Designing a helical minibinder against a DUF4242 protein

A surface that mixes aromatic rings with charged and polar groups poses an awkward chemical problem: a binder must cover the rings while replacing the hydrogen bonds that the polar groups made with water. The site here was such a surface, built from strands and loops of a DUF4242 domain-containing protein from Hyphomonas sp.

Target sequence, possibly a single domain of the protein: MTEQRFTIHQTGSTQELDAIHRALADEPAITAIVEESGRHYSVPDGDDLPEWTALRVYCQTDGDVAAFMDALRHRLAERLGWQVVNEVTFASF

Starting minibinder, 89 residues: SLKQAKRLVKHQLDYKKEAEAKGLSEEEQMKELMKRVQKFVKENEDLREYVKKNFGGDVKEPNFIAAVQSEYLFILKNPAQAEAELAAN

Computed backbone of the complex, before any changes:
Amino acid sequence: MTEQRFTIHQTGSTQELDAIHRALADEPAITAIVEESGRHYSVPDGDDLPEWTALRVYCQTDGDVAAFMDALRHRLAERLGWQVVNEVTFASF
Amino acid sequence: SLKQAKRLVKHQLDYKKEAEAKGLSEEEQMKELMKRVQKFVKENEDLREYVKKNFGGDVKEPNFIAAVQSEYLFILKNPAQAEAELAAN
Repeated sequence: MTEQRFTIHQTGSTQELDAIHRALADEPAITAIVEESGRHYSVPDGDDLPEWTALRVYCQTDGDVAAFMDALRHRLAERLGWQVVNEVTFASF
Repeated sequence: SLKQAKRLVKHQLDYKKEAEAKGLSEEEQMKELMKRVQKFVKENEDLREYVKKNFGGDVKEPNFIAAVQSEYLFILKNPAQAEAELAAN
């Protein structure tokens, strides 16, 4: 297993992301969570977007962070409902 | 998909080196970074497809902008780790 990272983002609202943040405490493979927020510094005429908030999630995986994220999304949907999980975006670079 | 993600990270790391030489504020860096990243994606069909597939839109998609900006903040706070992660893949 190796440590991998990904992010979970929400723009404007933080309600669904906060519920997810609390639920992540029950995930044994997650080793750390760092919360960040920022302004959208987009292209011209894009500065009217709301702030983004992100959870940077560190996890121990068998090397495929995309598979981990997909499995996590489904576990979160089981607990919180898809109406919550569909309000956020998972990303890995 | 991993190849395209690495190209975006490398582009951001290359920009960071330039920004350090210029002494730009974080706000100045983010605005210029976004201009450069959006141009880079628009000019490369495989990156446009990557953004469409993973974020559901184009370079103006709020979640893509958030992902780029949060990744750049990670790079600023963790430069050695960012270089190591890029080199490992």

All structures and effects described here were computed from models of the binding interface, and none was measured.

In the starting model, binder helix 4 lay across the target's strands, meeting His9 and Trp52 and forming salt bridges with Arg5 and Glu36. Helix 2 rested against the target's loop residue Tyr41, helix 3 against its Thr89 and Ala91, and helix 1 against its terminal Phe93. Each mutant was made from the best design so far and compared with it.

1. M34W, in binder helix 2, was predicted to diminish binding. Met34 had leaned on the target's Tyr41, whereas the tryptophan lay against target Ser42 and hydrogen-bonded to its backbone. Farther away, binder Lys77 lost its salt bridge with target Glu36, and binder Phe74 left target Arg5. The rigid indole may have fitted less well than flexible methionine, shifting the whole binder. Met34 stayed.

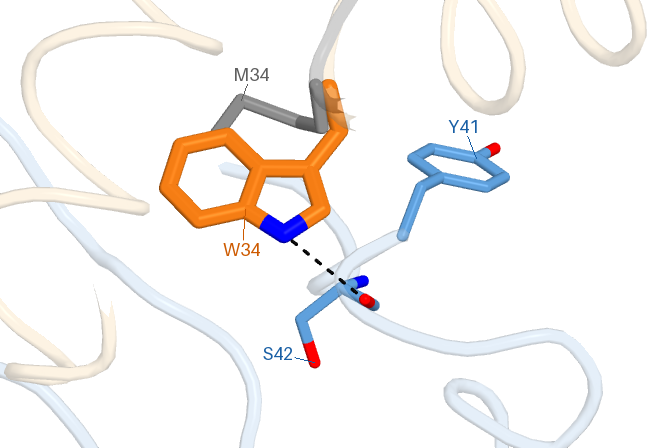
M34W beside target Tyr41 and Ser42, with the old side chain gray, the new one orange and target residues blue, as in all the close-ups. Throughout, dashed lines are the polar contacts of just the one model drawn; the text counts only contacts that most of the models share.

2. Combining F55L in helix 3 with E71D in helix 4 left predicted affinity about the same. Leucine touched the target's Ala91 and Phe93, where phenylalanine had touched Thr89 and Ala91. The shorter Asp71 preserved both the salt bridge to target Arg5 and the contact with Phe93. Each mutation conserved the chemical character of its position, which may explain the tolerance, although opposing effects could have cancelled. Neither was kept.

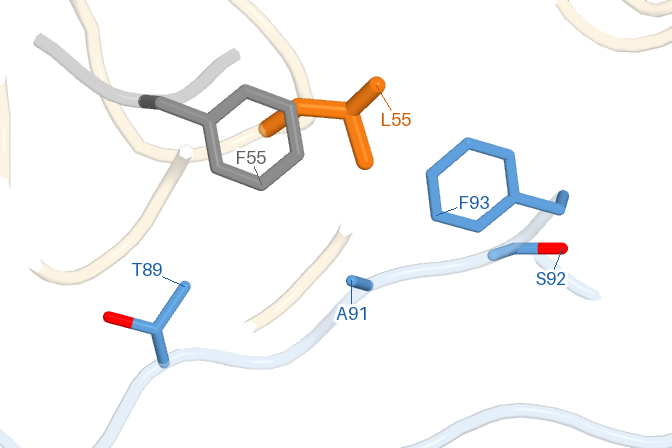
F55L with target Thr89, Ala91 and Phe93.

3. Q69D, in the middle of helix 4, was expected to reduce affinity sharply. Gln69 had nestled among the target's His40, Tyr41 and Trp52, hydrogen-bonding to Trp52 and to the Tyr41 backbone. Aspartate kept the backbone bond and found target Ser42, but lost the contacts with the aromatic residues. Binder Glu27, Lys31 and Met34 also came away from Tyr41. A short, charged side chain probably suited this ring-lined spot poorly, and Gln69 was retained.

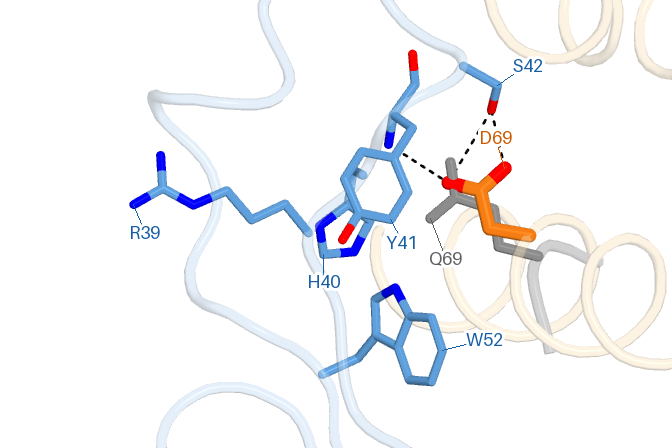
Q69D among target His40, Tyr41, Ser42 and Trp52.

4. For A66L in helix 4 together with E85V in helix 5, the prediction was greatly diminished binding. The mutant could not be placed reliably on the target, so there were no new contacts to interpret. Ala66 had sat against the target's His9 and Trp52, and Glu85 had formed a salt bridge with its Arg5. Crowding by leucine, loss of the charge pair, or both could have been responsible. The pair was discarded.

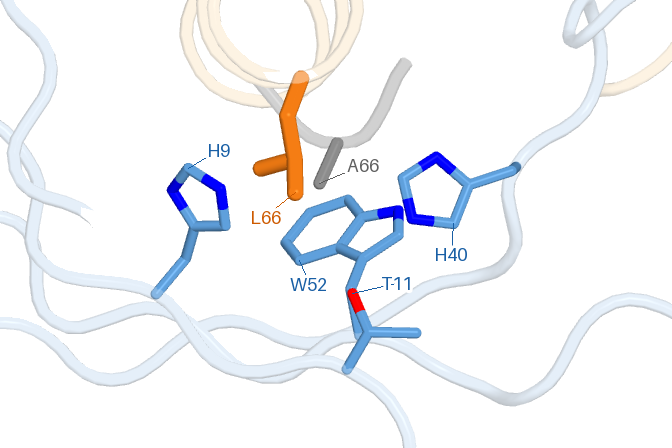
A66L near target His9, Thr11, His40 and Trp52.

5. E27R reversed a charge in helix 2, with little change in predicted binding. Arginine lay against the target's Tyr41 just as glutamate had. Binder Asn63 gained a backbone hydrogen bond to target His9, while binder Met34 and Gln69 lost touch with Tyr41. Neither residue at position 27 formed a salt bridge with the target in this arrangement, so the sign of the charge apparently mattered little. Glu27 remained.

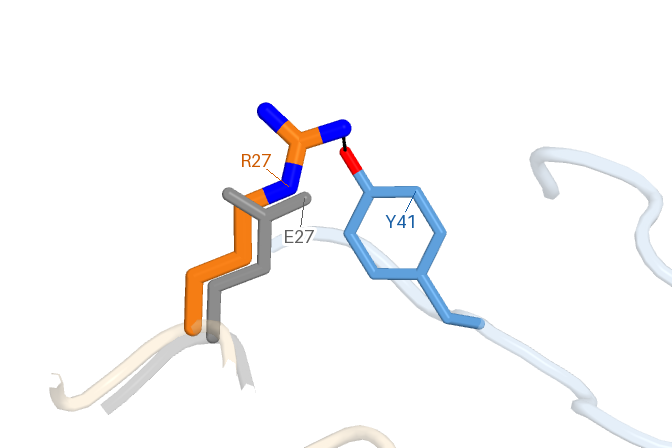
E27R next to target Tyr41.

6. The helix 4 double mutant E71F and F74Q was expected to reduce affinity. Phe71 still touched the target's Arg5, but gave up the salt bridge that glutamate had made and the contact with target Phe93. Phe74 had lain against both Arg5 and Arg56 of the target, while glutamine reached only Arg56, adding a hydrogen bond there. Arginine's flat, charged end pairs well with carboxylates and aromatic faces, and Arg5 may have been better served by the original arrangement. The two effects could not be separated, and both mutations were dropped.

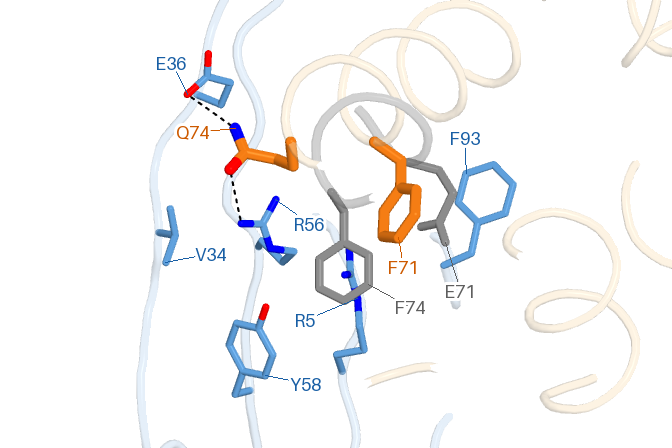
F74Q and E71F with target Arg5, Glu36, Arg56 and Phe93.

7. F55W, in helix 3, was predicted to boost binding. Tryptophan kept the contact with the target's Ala91 but not the one with Thr89. The gains lay in helix 4: Asn63 made a backbone hydrogen bond to target His9, Gln69 bonded to the backbone of target Arg39, and Leu73 reached target Glu36. The larger ring may have adjusted how the binder sat, though its own contacts did not explain the improvement. This mutant became the best design so far.

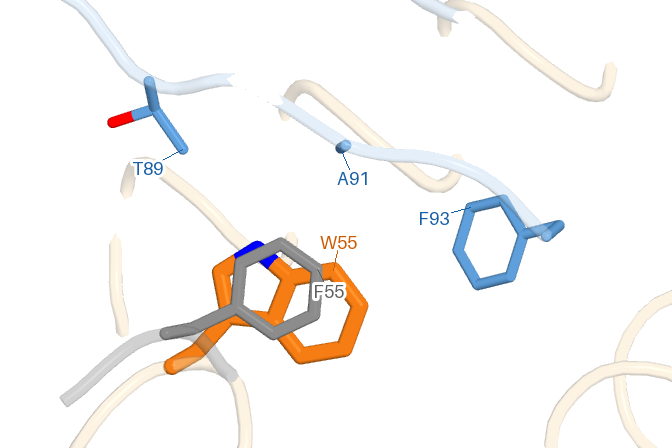
F55W beside target Thr89, Ala91 and Phe93.

8. With Q38E, in helix 2, expected affinity was essentially unchanged. Glutamine had only grazed the target's Ser42 and Val43, and glutamate merely brushed Val43. Binder Gln69 traded its bond to the target's Arg39 backbone for contact with His40. A similarly shaped side chain at the rim probably stayed mostly in water, where its charge had little effect. The mutation was not adopted.

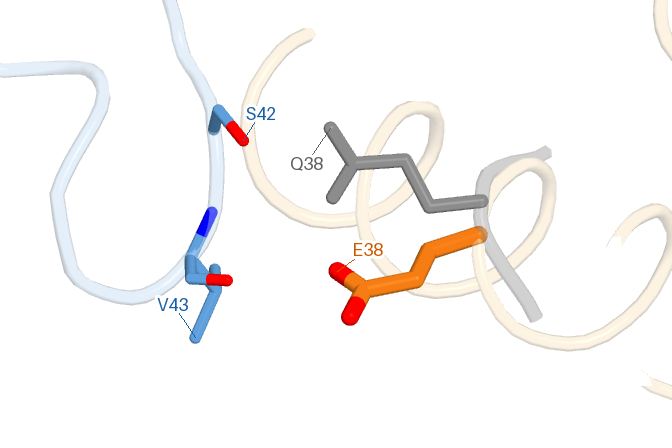
Q38E near target Ser42 and Val43.

9. Together, Q38H in helix 2 and I65Q in helix 4 were expected to enhance affinity. Histidine settled against the target's Val43 and Pro44, much closer to this loop than glutamine had come. Ile65 had touched target His40 and Ser42, whereas Gln65 lay against Val43 and hydrogen-bonded to its backbone. Binder Met34 and Val59 also closed around Val43. A firmer hold on the loop seemed to outweigh lost backbone hydrogen bonds from binder Pro62 and Asn63, and the approach of binder Lys31 to the positive target Arg39. Neither mutation could be credited alone, and both were carried forward.

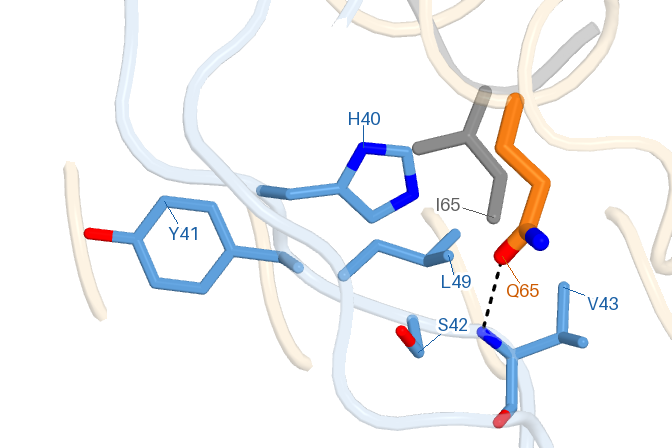
I65Q along target His40, Tyr41, Ser42 and Val43.

10. M34A in helix 2, paired with Q65F in helix 4, was predicted to diminish binding severely. Alanine still met the target's Tyr41 but no longer reached Val43. Phenylalanine touched Val43, yet had no polar group to replace glutamine's hydrogen bond to its backbone. Binder Val59 also lost Val43, and binder Gln69 drew away from Tyr41. The combination plausibly loosened the hold on the loop, so Met34 and Gln65 stayed.

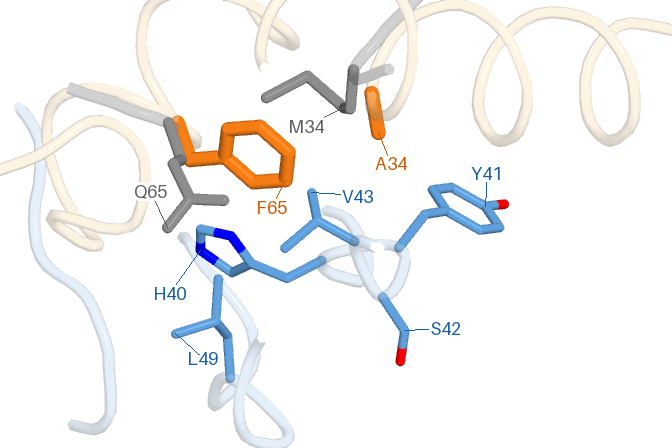
Q65F and M34A around target Tyr41, Ser42 and Val43.

11. A large drop in predicted affinity followed A66W and F74D, both in helix 4. No dependable bound arrangement emerged. Ala66 had been touching the target's Trp52, and Phe74 its Arg5 and Arg56. As with leucine in mutant 4, a larger residue at position 66 may have lacked room, but again a second mutation clouded the interpretation. Neither was retained.

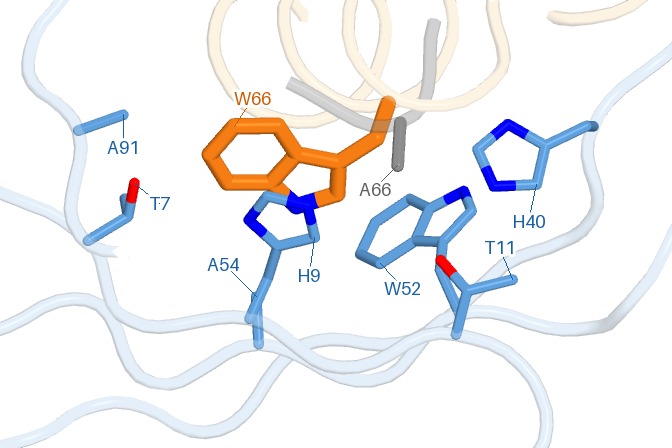
A66W near target His9, His40, Trp52 and Ala54.

12. L73K, in helix 4, was predicted to boost binding. Lysine preserved leucine's contact with the target's Trp52 and added a hydrogen bond to the backbone of target Ser37. Its hydrocarbon stem could cover the ring while its amino group reached a backbone carbonyl, a likely advantage over leucine. Binder Asn63 also regained its backbone bond to target His9, and binder Lys31 moved away from target Arg39. Lys73 joined the best design so far.

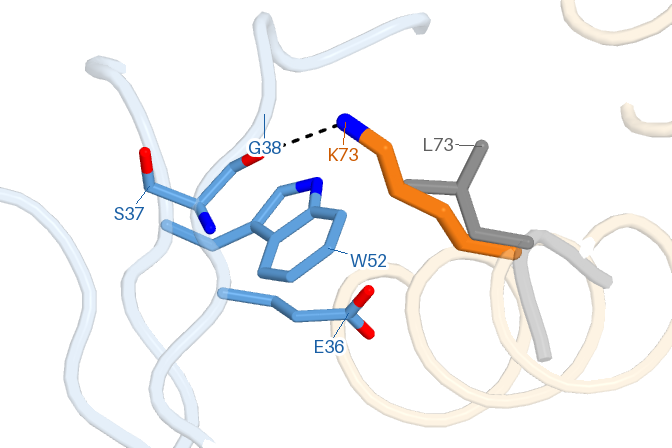
L73K with target Glu36, Ser37 and Trp52.

13. F74Y added just a hydroxyl group in helix 4, and was expected to reduce affinity greatly. Tyrosine kept the contacts with the target's Arg5 and Arg56 and even hydrogen-bonded to Arg5, so the local picture did not explain the loss. At the other end of the site, binder Gln65 lost its packing against target His40 and Val43, and binder Lys35 left target Pro44. Accommodating the hydroxyl may have tilted the binder away from that loop. Phe74 was kept.

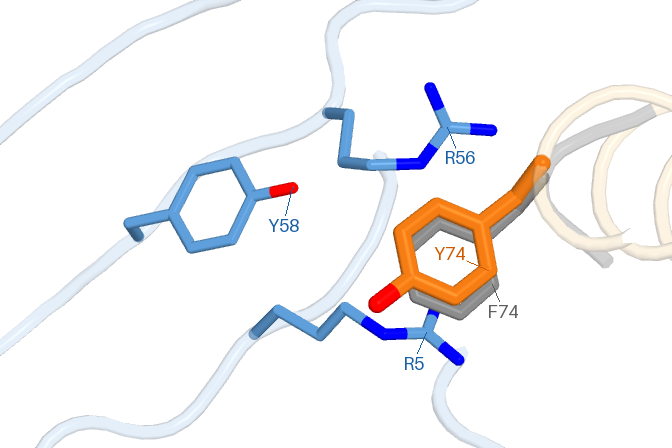
F74Y beside target Arg5, Arg56 and Tyr58.

14. Diminished binding was predicted for N63S with K73R, both in helix 4. Serine still touched the target's Thr89 but lacked the hydrogen bonds to Thr89 and His9 seen with Asn63. Arginine maintained lysine's interactions with target Ser37 and Trp52 and added a salt bridge to Glu36, while binder Gln65 slipped from target His40 and Val43. The new charge pair apparently did not offset the losses, although neither mutation was tested alone. Both were set aside.

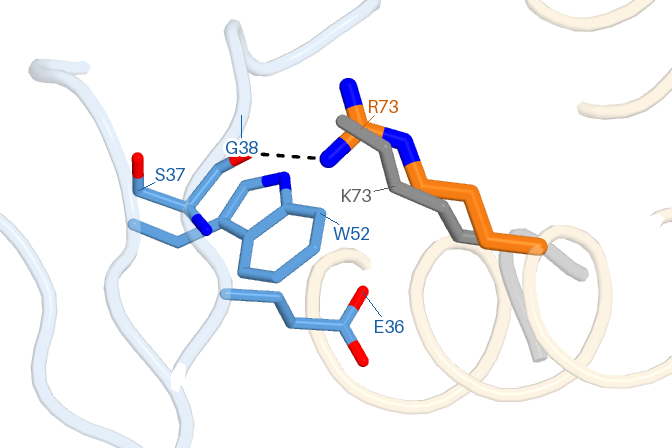
K73R with target Glu36, Ser37 and Trp52.

15. E27R, now made in helix 2 of the updated binder, was predicted to diminish binding markedly. By this stage Glu27 formed a salt bridge with the target's Arg39 as well as touching Tyr41. Arginine lost both interactions and placed a positive charge near Arg39, and binder Lys6 let go of target Phe93. The contrast with mutant 5 suggested that the acid mattered once it had a partner. Glu27 was preserved.

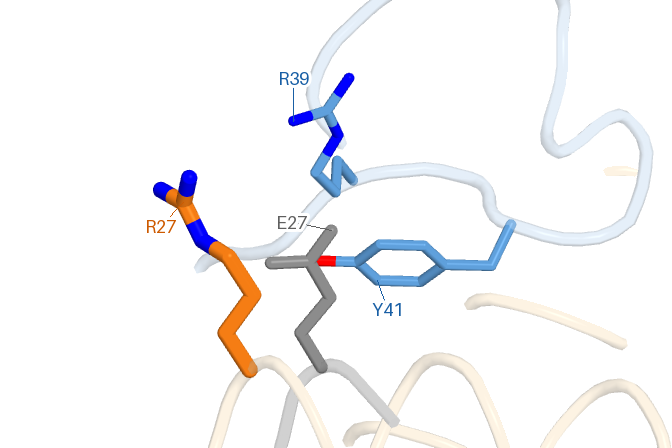
E27R near target Arg39 and Tyr41.

16. K31R, also in helix 2, had no clear effect on expected affinity. Arginine rested against the target's Tyr41 as lysine had, though its charge came close to target Arg39. That proximity seemed tolerable, which suggested that the broken salt bridge and lost contacts, more than repulsion alone, had hurt mutant 15. Lys31 stayed.

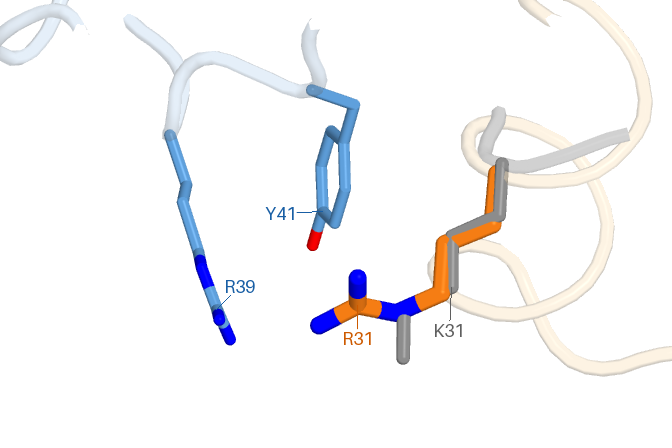
K31R near target Arg39 and Tyr41.

The best design overall was mutant 12, carrying Q38H, F55W, I65Q and L73K. Its interface was modelled with confidence, and it was predicted to bind much more strongly than the starting design.

Final sequence: SLKQAKRLVKHQLDYKKEAEAKGLSEEEQMKELMKRVHKFVKENEDLREYVKKNWGGDVKEPNFQAAVQSEYKFILKNPAQAEAELAAN

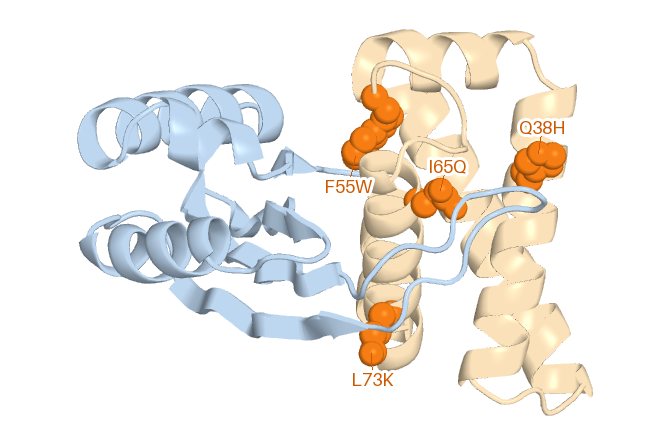
The whole final complex, with the target pale blue, the binder pale orange and the side chains that differ from the start as orange spheres.

The predictions favored a binder that held the target's strands and its Arg39 to Pro44 loop together. Along helix 4, they favored neutral Gln69 between target Tyr41 and Trp52, Lys73 reaching past Trp52 to the Ser37 backbone, and Phe74 against Arg5 and Arg56. The target's charges were matched by binder acids at 71 and 85 for Arg5, Glu27 for Arg39, and Lys77 for Glu36. Around the loop, the preferred set was flexible Met34, His38 and hydrogen-bonding Gln65. Binder Trp55 covered target Thr89, Ala91 and Phe93, with binder Asn63 bonding to Thr89 and His9.

The models argued against aspartate at binder position 69, tyrosine at 74, tryptophan at 34, and arginine at 27 once that position paired with target Arg39. Bulk at 66 also looked risky, though it was only tried alongside other mutations. Above all, a new hydrogen bond or salt bridge gave no predicted benefit in several mutants that lost their hold elsewhere on the site.